Substitutions in a nanobody designed against a Euryarchaeota nucleotidyltransferase

The target is a nucleotidyltransferase from Euryarchaeota: MDKVTRERIVSELHLLEEKAKLLGAEPLRAYLIGGGNLALRGLKSATKDIDIVVLGREQFTLLQSLLETPVPRLPIYRRVYRSQWEYDLGMTARYEHPVEKFSLDVFVERILNKLYLSEGMVARAEVPGEFSSHELFEIYLVSKEDIFLFKTITSIERVRDVEDLVMLVEAGLDFEIIIQELKNQLSMDNSLRILIPGILDRIDVLMEQIGTVKGLVHFKEYLEEANESL

The starting nanobody, numbered sequentially like the target, is: QVQLQESGGGLVQAGGSLRLSCAGSGRIFLIDFMAWFRQAPGKEREFVSSINTNDGDTVYRDSVKGRFTIARDNAANAVYLQMNSLKPEDTAVYYCAALSLITGKEYWGQGTQVTVSS

Predicted structure:
Amino acid sequence: MDKVTRERIVSELHLLEEKAKLLGAEPLRAYLIGGGNLALRGLKSATKDIDIVVLGREQFTLLQSLLETPVPRLPIYRRVYRSQWEYDLGMTARYEHPVEKFSLDVFVERILNKLYLSEGMVARAEVPGEFSSHELFEIYLVSKEDIFLFKTITSIERVRDVEDLVMLVEAGLDFEIIIQELKNQLSMDNSLRILIPGILDRIDVLMEQIGTVKGLVHFKEYLEEANESL
Amino acid sequence: QVQLQESGGGLVQAGGSLRLSCAGSGRIFLIDFMAWFRQAPGKEREFVSSINTNDGDTVYRDSVKGRFTIARDNAANAVYLQMNSLKPEDTAVYYCAALSLITGKEYWGQGTQVTVSS
């Protein structure tokens, strides 16, 4: 089975907290994005992957140790390399669950070589109630606004991600936050402007599916302005 | 979607130098890394060097560090590999490669032969 339910995600993340306590691990913060984030918010019933961002190499090393170290009766995740590139470069780290065949995809500071997990994103992230008791393996949900921004980029080449954009808009978004974060990301890496035409195309598809939404129109106007400055 | 074309291979004496070039065309915004791999006869393809197209970070196989230099021309969407102090064990077909993280797609050139005579 390639997908995991919300309930399974919750139970597996609780097992990692239990494992951290048994190991006497140092505290680490896992910022959840992607389908796992949406599943924990109740916006999706299942997901293939749990996507985690950590801040810095030290946090990555702690997470790697937590996942790989054997503890009796607790899961031992195995790092897998889907290509020679992943092996040779030590790029994104993918860990497979020993039984359920779902994966944890781990990013360090930058998601898919595009958006940074910025200070703003960190400040907006929230601890879900199910994980408020976690002391060592701290779980944060990246905000809906920040997930929306990331999904506008991935939807350029992954058209089914537009369905996630629909769900996020219907859940309610503050588009001023999205615009401010995009400005911040462009200031950190102006080359990301090359993506704007593709994002605009996907926003048009989104508007065709759900109609005109004031915040979405405002976001589109900002994108058009940013596109013209090149 | 992305096409890669290598050039610059050839025959060179040990201790000599060669410069390989790789030109990319098509949907260049998809490309997050460009790299060189090589394959000697009867051996598996192995990583040589890479460059992150966004921040310019480079990675080298230990056996080529200090001898090979990868650089990217952002305007031309091209990468080159300067190979100095060549050794017979560097003899291989060299492949230019590109990777898109969003799609997971790898793009490969046809390869260019490098032969280092002893």
């Amino acid at each position: 089975m390639d997908k995991v339910t919300r309930e399974r995600i919750v139970s597996e993340l609780h097992l990692l907290e239990e494992k951290a306590k048994l190991l006497g691990a140092e505290p680490l913060r896992a910022y959840l994005i992607g389908g796992g984030n949406l599943a924990l918010r109740g916006l999706k019933s299942a997901t293939k992957d749990i996507d985690i961002v950590v801040l810095g190499r030290e946090q990555f090393t702690l997470l790697q140790s937590l996942l790989e170290t054997p503890v009796p009766r607790l899961p031992i995740y195995r790092r897998v390399y889907r290509s020679q590139w992943e092996y040779d470069l030590g790029m994104t780290a993918r860990y497979e669950h020993p039984v359920e065949k779902f994966s944890l995809d781990v990013f360090v500071e930058r998601i898919l070589n595009k958006l940074y997990l910025s200070e703003g994103m960190v400040a907006r992230a929230e601890v879900p109630g199910e994980f408020s008791s976690h002391e060592l393996f701290e779980i944060y949900l990246v905000s809906k606004e920040d997930i929306f921004l990331f999904k506008t980029i991935t939807s350029i080449e992954r058209v089914r991600d537009v369905e996630d954009l629909v769900m996020l808009v219907e859940a309610g978004l503050d588009f001023e936050i999205i615009i401010q974060e995009l400005k911040n990301q462009l200031s950190m890496d102006n080359s990301l402007r090359i993506l704007i035409p593709g994002i605009l195309d996907r926003i048009d598809v989104l508007m065709e599916q759900i109609g005109t939404v004031k915040g979405l129109v405002h976001f589109k106007e900002y994108l058009e302005e940013a596109n013209e400055s090149l | 979607q992305v096409q890669l074309q290598e050039s610059g291979g050839g025959l060179v004496q040990a201790g000599g130098s060669l410069r390989l070039s790789c030109a990319g065309s098509g949907r260049i915004f998809l490309i997050d890394f460009m790299a060189w791999f090589r394959q000697a006869p009867g051996k598996e393809r192995e990583f040589v060097s890479s460059i992150n197209t966004n921040d310019g970070d480079t990675v080298y196989r230990d056996s080529v560090k200090g001898r090979f230099t990868i650089a990217r021309d952002n305007a031309a969407n091209a990468v080159y590999l300067q190979m100095n102090s060549l050794k017979p064990e560097d003899t291989a077909v060299y492949y230019c490669a590109a990777l898109s993280l969003i799609t997971g797609k790898e793009y490969w050139g046809q390869g260019t032969q490098v032969t280092v005579s002893s």

All structures and effects are computed rather than measured by experiment.

Given Asn54Tyr in CDR2, the variant is expected to surpass the starting design in binding. Asn54 hydrogen-bonds to the backbone of target Asn113, whereas the tyrosine lies against target Lys114, Ser191 and Leu192. This broader packing appears to outweigh the loss of that bond and of the backbone bond from binder Asp32 to target Asn113. The variant becomes the working design.

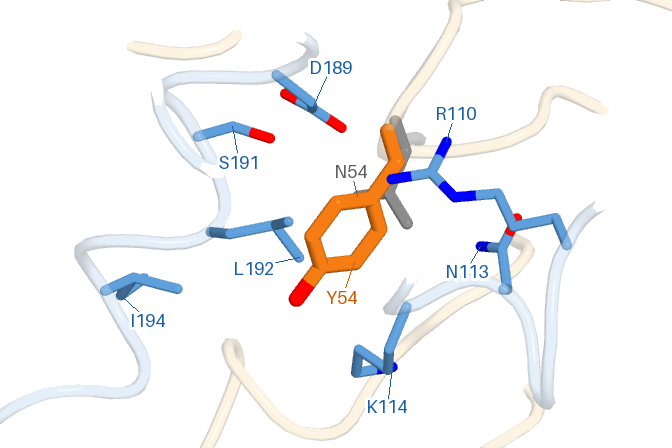
Asn54Tyr, with the old side chain gray, the new one orange and target residues, including Asn113, Lys114, Ser191 and Leu192, blue. Only one of the repeated predictions is pictured each time, with dashes for its possible hydrogen bonds; a bond that most other predictions lack is treated as absent in the text.

Against this target, the CDR3 variant Leu99Trp is a worse predicted binder than the working design. Leucine touches target Trp85 and Met91, while tryptophan exchanges Met91 for Glu86, probably a poorer partner for a hydrophobic ring. Binder Ile102 also separates from target Thr154.

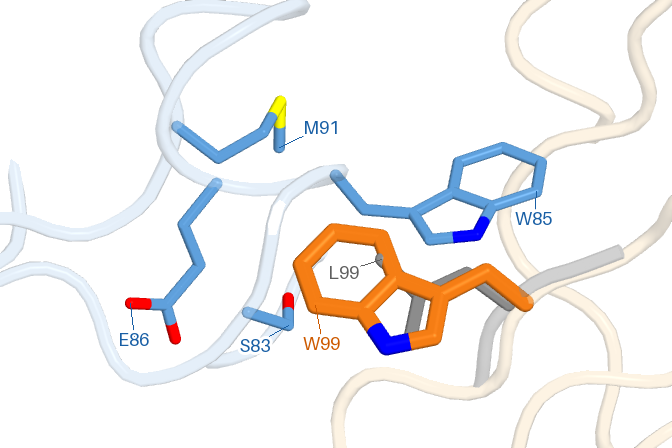
Leu99Trp with target Trp85, Glu86 and Met91.

For Asn52His in CDR2, the predicted outcome is a large loss of affinity. Asn52 hydrogen-bonds to target Asn113. The bulkier ring may not fit this pairing, but the variant cannot be placed reliably, so its contacts are unknown.

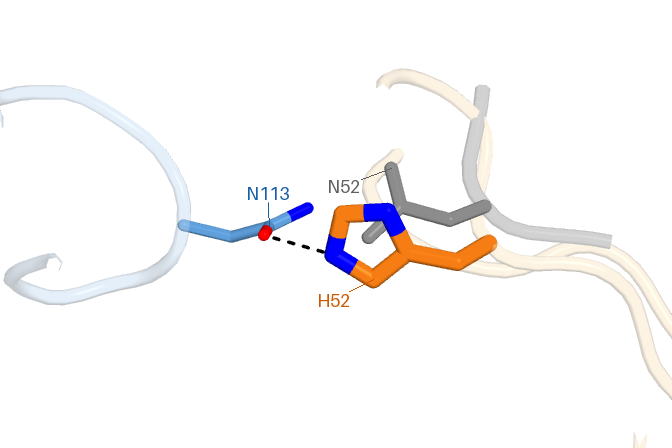
Asn52His with target Asn113.

Asp32His and Ala35Tyr, both in CDR1, render the modelled binder far less potent. In the working design, Asp32 hydrogen-bonds to target Asn113 and forms a salt bridge with Lys114, and Ala35 rests against target Trp85. No dependable complex emerges, and either the lost charge or the added bulk could be responsible.

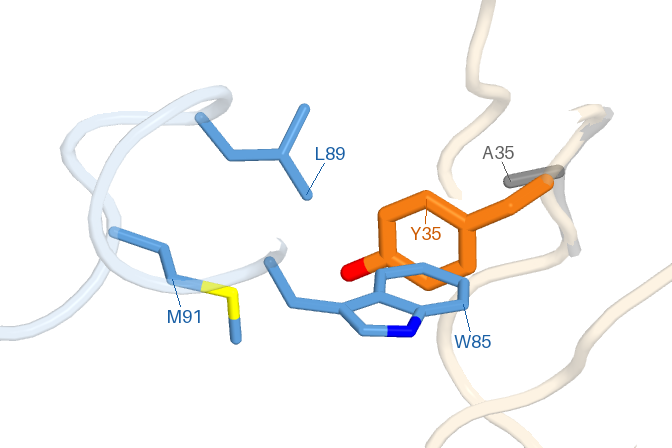
Ala35Tyr, laid onto the earlier design's pose, with target Trp85, Leu89 and Met91.

Once Val59Ile in CDR2 and Glu106Leu in CDR3 are introduced, predicted binding weakens. The positions keep their respective target partners, Leu89 and Trp85, while binder Phe33 loses touch with target Leu89. The more hydrophobic side chains thus reach nothing new, and their individual effects are unresolved.

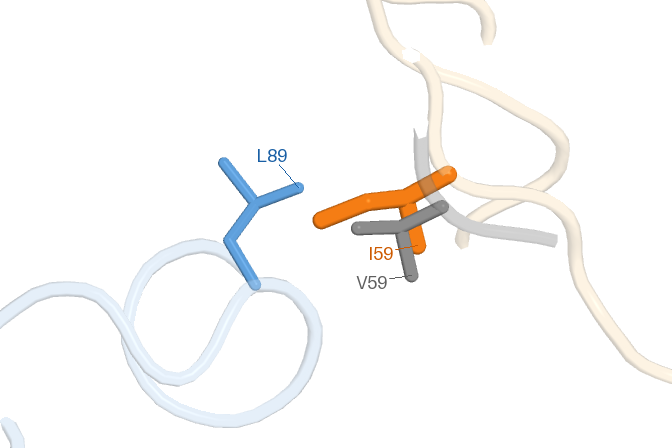
Val59Ile with target Leu89.

Given Leu99Tyr and Leu101Gln in CDR3, binding is expected to fall short of the working design. Tyr99 retains target Trp85 and Met91. Gln101 keeps target Met91 and Leu112 and gains a hydrogen bond to Thr92, but leaves Asn113. Although binder Ile102 reaches target Leu112, binder Phe33 and Val59 part from target Trp85 and Leu89, respectively, which may cost more than the gains return.

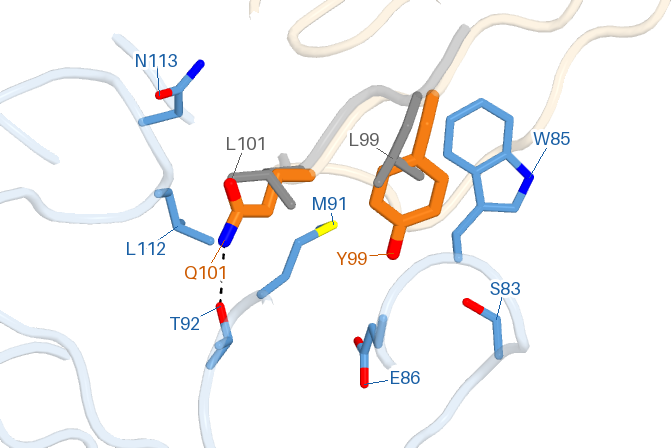
Leu99Tyr and Leu101Gln with target Trp85, Met91, Thr92, Leu112 and Asn113.

Against this target, the Asn52Ser variant is a far worse predicted binder. Serine still hydrogen-bonds to target Asn113, but binder Asp32 no longer does. Asparagine may therefore support a shared polar network, although this small change in contacts hardly explains the size of the drop.

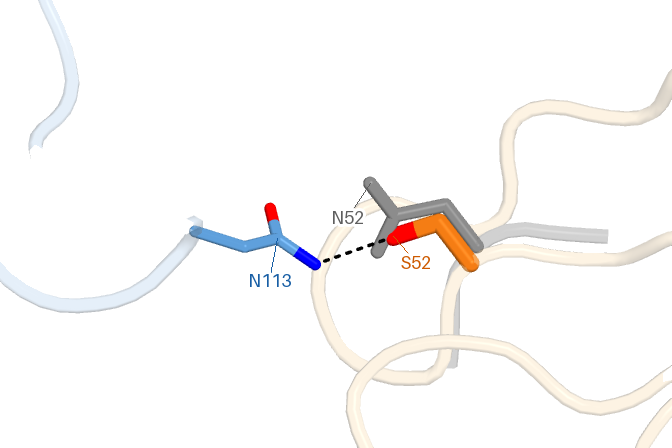
Asn52Ser with target Asn113.

For Phe29Pro and Asp32Pro in CDR1 together with Leu99Arg, the predicted outcome is a large loss of affinity. The binding mode is uncertain. The substitutions remove the ring that meets target Ile156 and Ile194 and the carboxylate that pairs with Lys114, and put a charge where leucine met target Trp85 and Met91. The prolines might also distort the loop.

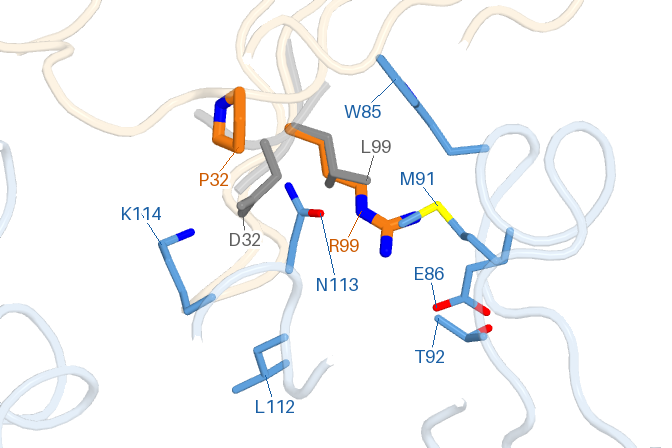
Leu99Arg and Asp32Pro, laid onto the earlier design's pose, with target Trp85, Met91, Asn113 and Lys114.

Ala98Ile in CDR3 renders the binder less potent in the prediction. Both side chains only graze target Trp85. The losses lie in CDR1, where Arg27 gives up its salt bridge to target Glu157 and Phe29 leaves target Ile156 and Ile194. This suggests that the branched side chain displaces the neighboring loop.

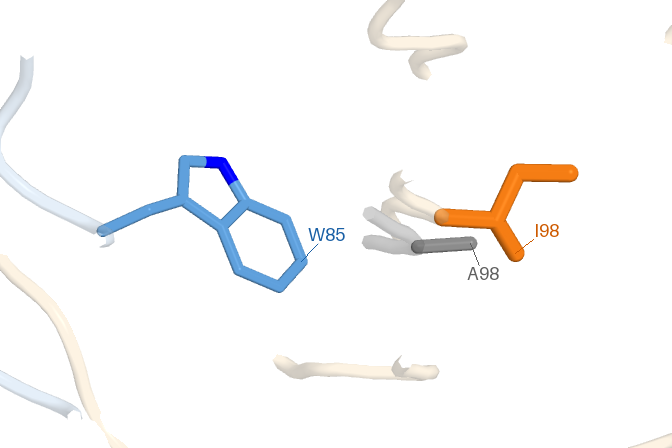
Ala98Ile with target Trp85.

Once Leu30Tyr in CDR1 and Ile102Tyr in CDR3 are introduced, computed binding becomes much weaker. Tyr30 keeps target Glu157 and adds Ile156 and Leu195, while Tyr102 adds target Leu112 and hydrogen-bonds to Arg158 and Asp161. Further hydrogen bonds form elsewhere, but the binder loses the Arg27 salt bridge and the contact of Phe29 with target Ile156. With so much gained, the contacts do not account for the large decline.

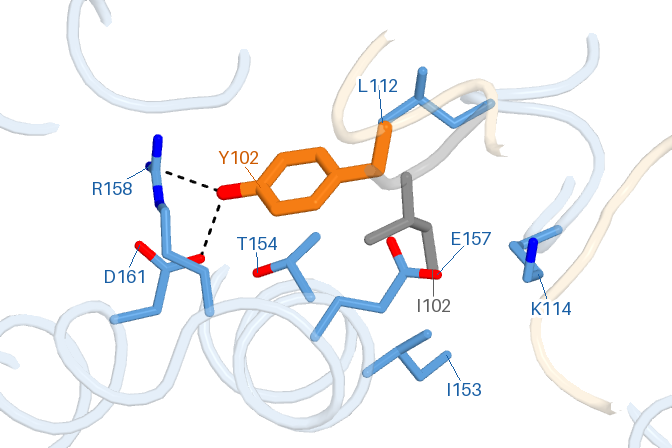
Ile102Tyr with target Leu112, Thr154, Arg158 and Asp161.

Given Phe29Trp and Ala35Tyr, the variant is expected to bind less well than the working design. Trp29 keeps target Ile156 and Ile194 and adds Leu195, but Tyr35 scarcely meets target Trp85. Binder Phe33 also loses that tryptophan, and binder Phe47 and Val59 lose target Leu89. A plausible reading is that tyrosine crowds a hydrophobic patch that alanine allows to close.

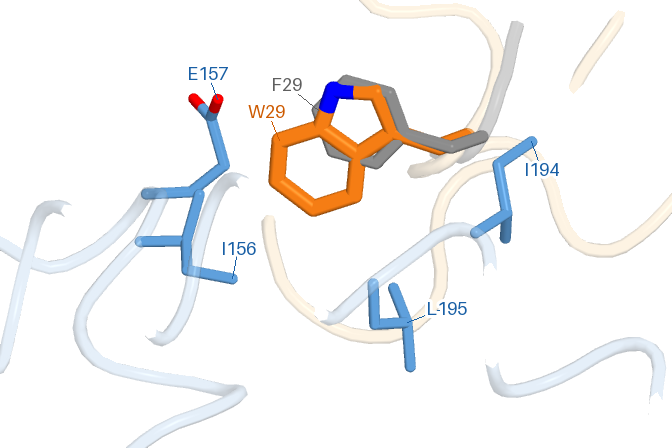
Phe29Trp with target Ile156, Ile194 and Leu195.

Against this target, the variant with Asp55Thr in CDR2 and Thr103Ala in CDR3 is a better predicted binder, and it becomes the working design. Position 55 still only brushes target Arg110, and position 103 still lies against target Glu157. Binder Leu101 gains a backbone hydrogen bond to target Arg158, and binder Ile102 shifts its packing from target Thr154 and Arg158 to Leu112 and Glu157. This resettling of CDR3 may underlie the gain, which cannot be assigned to either substitution alone.

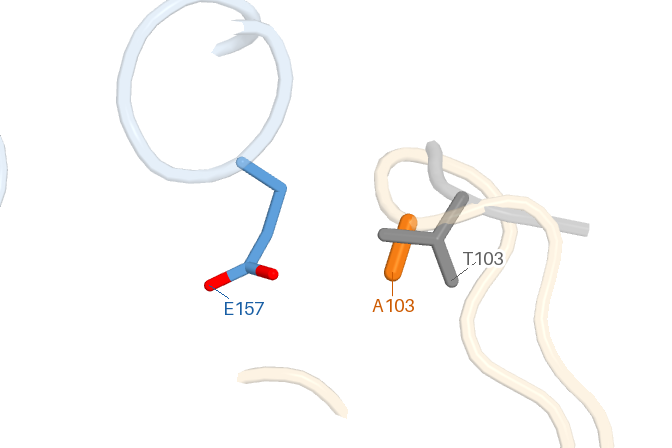
Thr103Ala with target Glu157.

For Ala103Ile and Gly104Glu in CDR3, the predicted outcome is a loss of affinity. Ile103 stays against target Glu157, and Glu104 forms a salt bridge with target Arg82, whereas glycine had no stable partner. However, binder Leu101 loses its new backbone bond and binder Ile102 leaves target Glu157. The loop may depend on the flexibility of glycine.

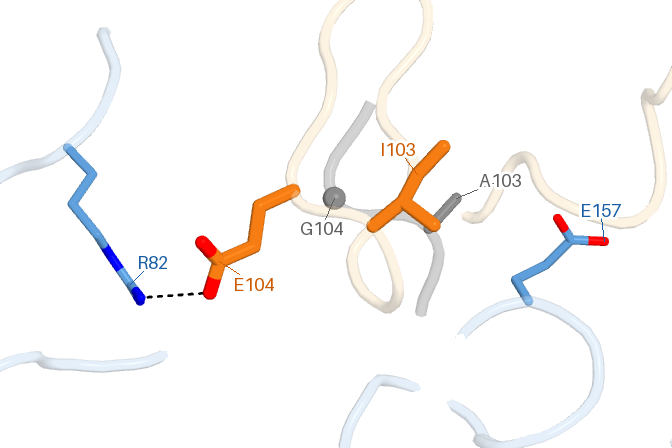
Ala103Ile and Gly104Glu with target Arg82 and Glu157.

Ala35Tyr and Ile102Val render the modelled binder far less potent. Val102 keeps the backbone bond to target Arg158 and trades Leu112 for Thr154. Tyr35 here contacts target Trp85, and CDR1 gains contacts with target Ile156, but binder Phe47 loses target Leu89, and binder Leu99 and Leu101 lose target Met91. Crowding at position 35 again fits, though the valine may contribute.

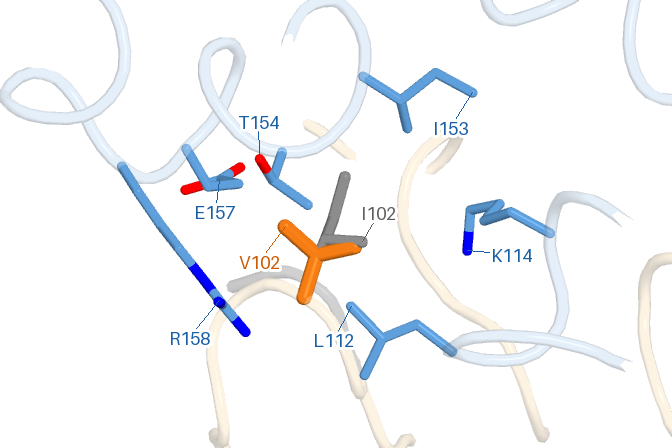
Ile102Val with target Leu112, Thr154, Glu157 and Arg158.

Once Ile28Met in CDR1 and Ser100Asp and Ala103Ile in CDR3 are introduced, predicted binding tightens, and the variant becomes the working design. Position 28 has no lasting target contact before or after. Ile103 remains against target Glu157, and Asp100, replacing an unengaged serine, brings a like charge near that glutamate. Binder Ile102 returns from target Leu112 to Thr154 and Arg158, while the binder's Arg27 salt bridge and Leu101 backbone bond disappear. These contacts leave the gain unexplained, but the tolerance of Ile103 here points to Gly104Glu as the likelier cause of the earlier loss.

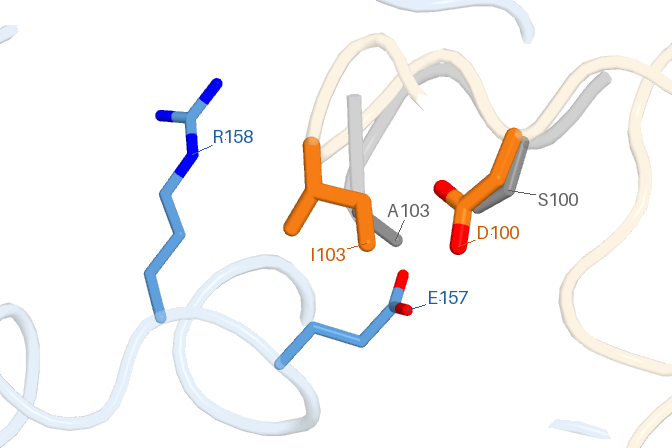
Ala103Ile and Ser100Asp with target Glu157 and Arg158.

Given Asp32Gly and Ala98Gly, binding is expected to fall far short of the working design. No trustworthy arrangement is found. Gly32 lacks the side chain that engaged target Asn113 and Lys114, whereas Ala98 had only a marginal contact with target Trp85 to lose. Either glycine could also loosen its loop.

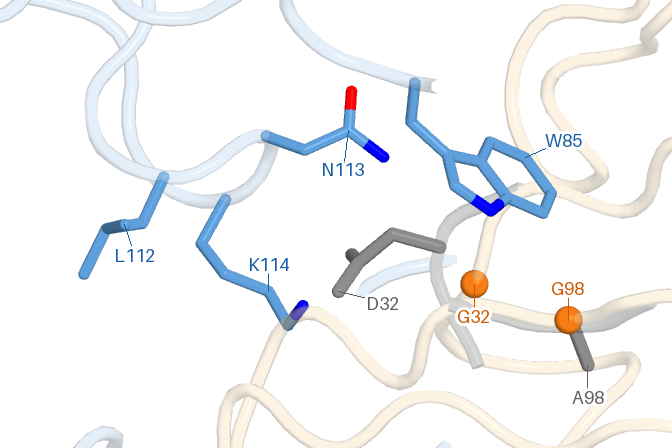
Asp32Gly and Ala98Gly, laid onto the earlier design's pose, with target Trp85, Asn113 and Lys114.

Against this target, the variant with Asn52Val, Val59Tyr and Leu99Phe is a far worse predicted binder. Its placement is too uncertain to assign contacts. Valine cannot supply the side-chain hydrogen bond to target Asn113, and the new rings may crowd target Leu89, Trp85 and Met91.

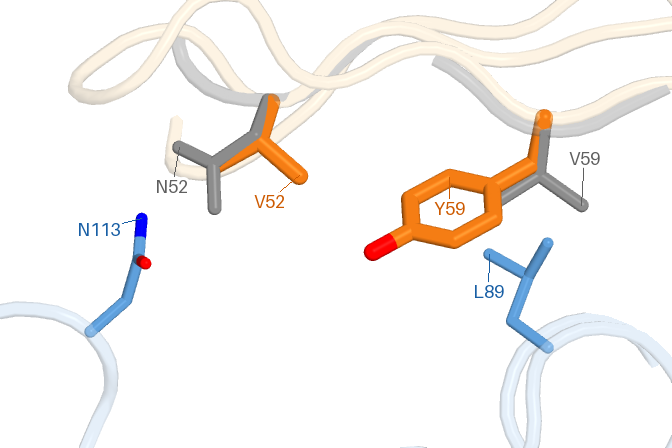
Val59Tyr and Asn52Val, laid onto the earlier design's pose, with target Leu89 and Asn113.

The best design overall carries Ile28Met, Asn54Tyr, Asp55Thr, Ser100Asp and Thr103Ile relative to the start. It is predicted to bind far better than the starting nanobody, and its interface is modelled with moderate confidence.

Its sequence is: QVQLQESGGGLVQAGGSLRLSCAGSGRMFLIDFMAWFRQAPGKEREFVSSINTYTGDTVYRDSVKGRFTIARDNAANAVYLQMNSLKPEDTAVYYCAALDLIIGKEYWGQGTQVTVSS

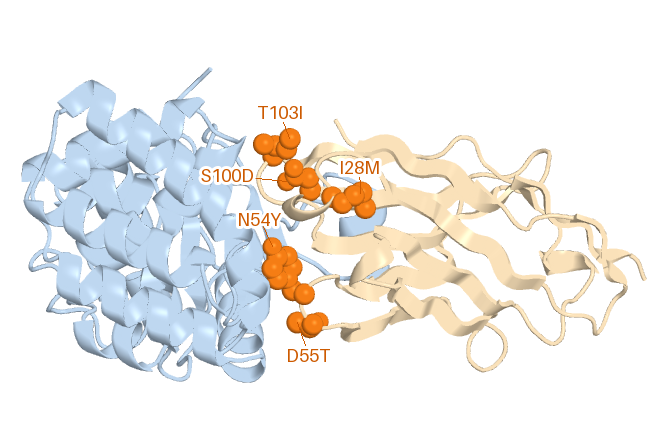
The final complex, with the target pale blue, the binder pale orange and side chains that differ from the start as orange spheres.

The predictions favor a close hydrophobic fit around target Trp85, Leu89 and Met91, supplied by binder Phe33, Ala35, Val59, Ala97, Leu99 and Leu101 with framework Phe37 and Phe47. At target Asn113 and Lys114 they favor a carboxylate at binder position 32, asparagine at 52 and tyrosine at 54, the only substitution shown to help on its own. Nonpolar binder Phe29, Leu30, Ile102 and Ile103 cover target Thr154, Glu157, Arg158 and Ile194.

They disfavor histidine or serine at binder position 52, isoleucine at 98 and tryptophan at 99. On the weaker evidence of combined substitutions, they also disfavor tyrosine at 35 and replacing Asp32, Ile102 or Gly104. New hydrogen bonds or salt bridges often fail to raise predicted affinity when existing packing is lost.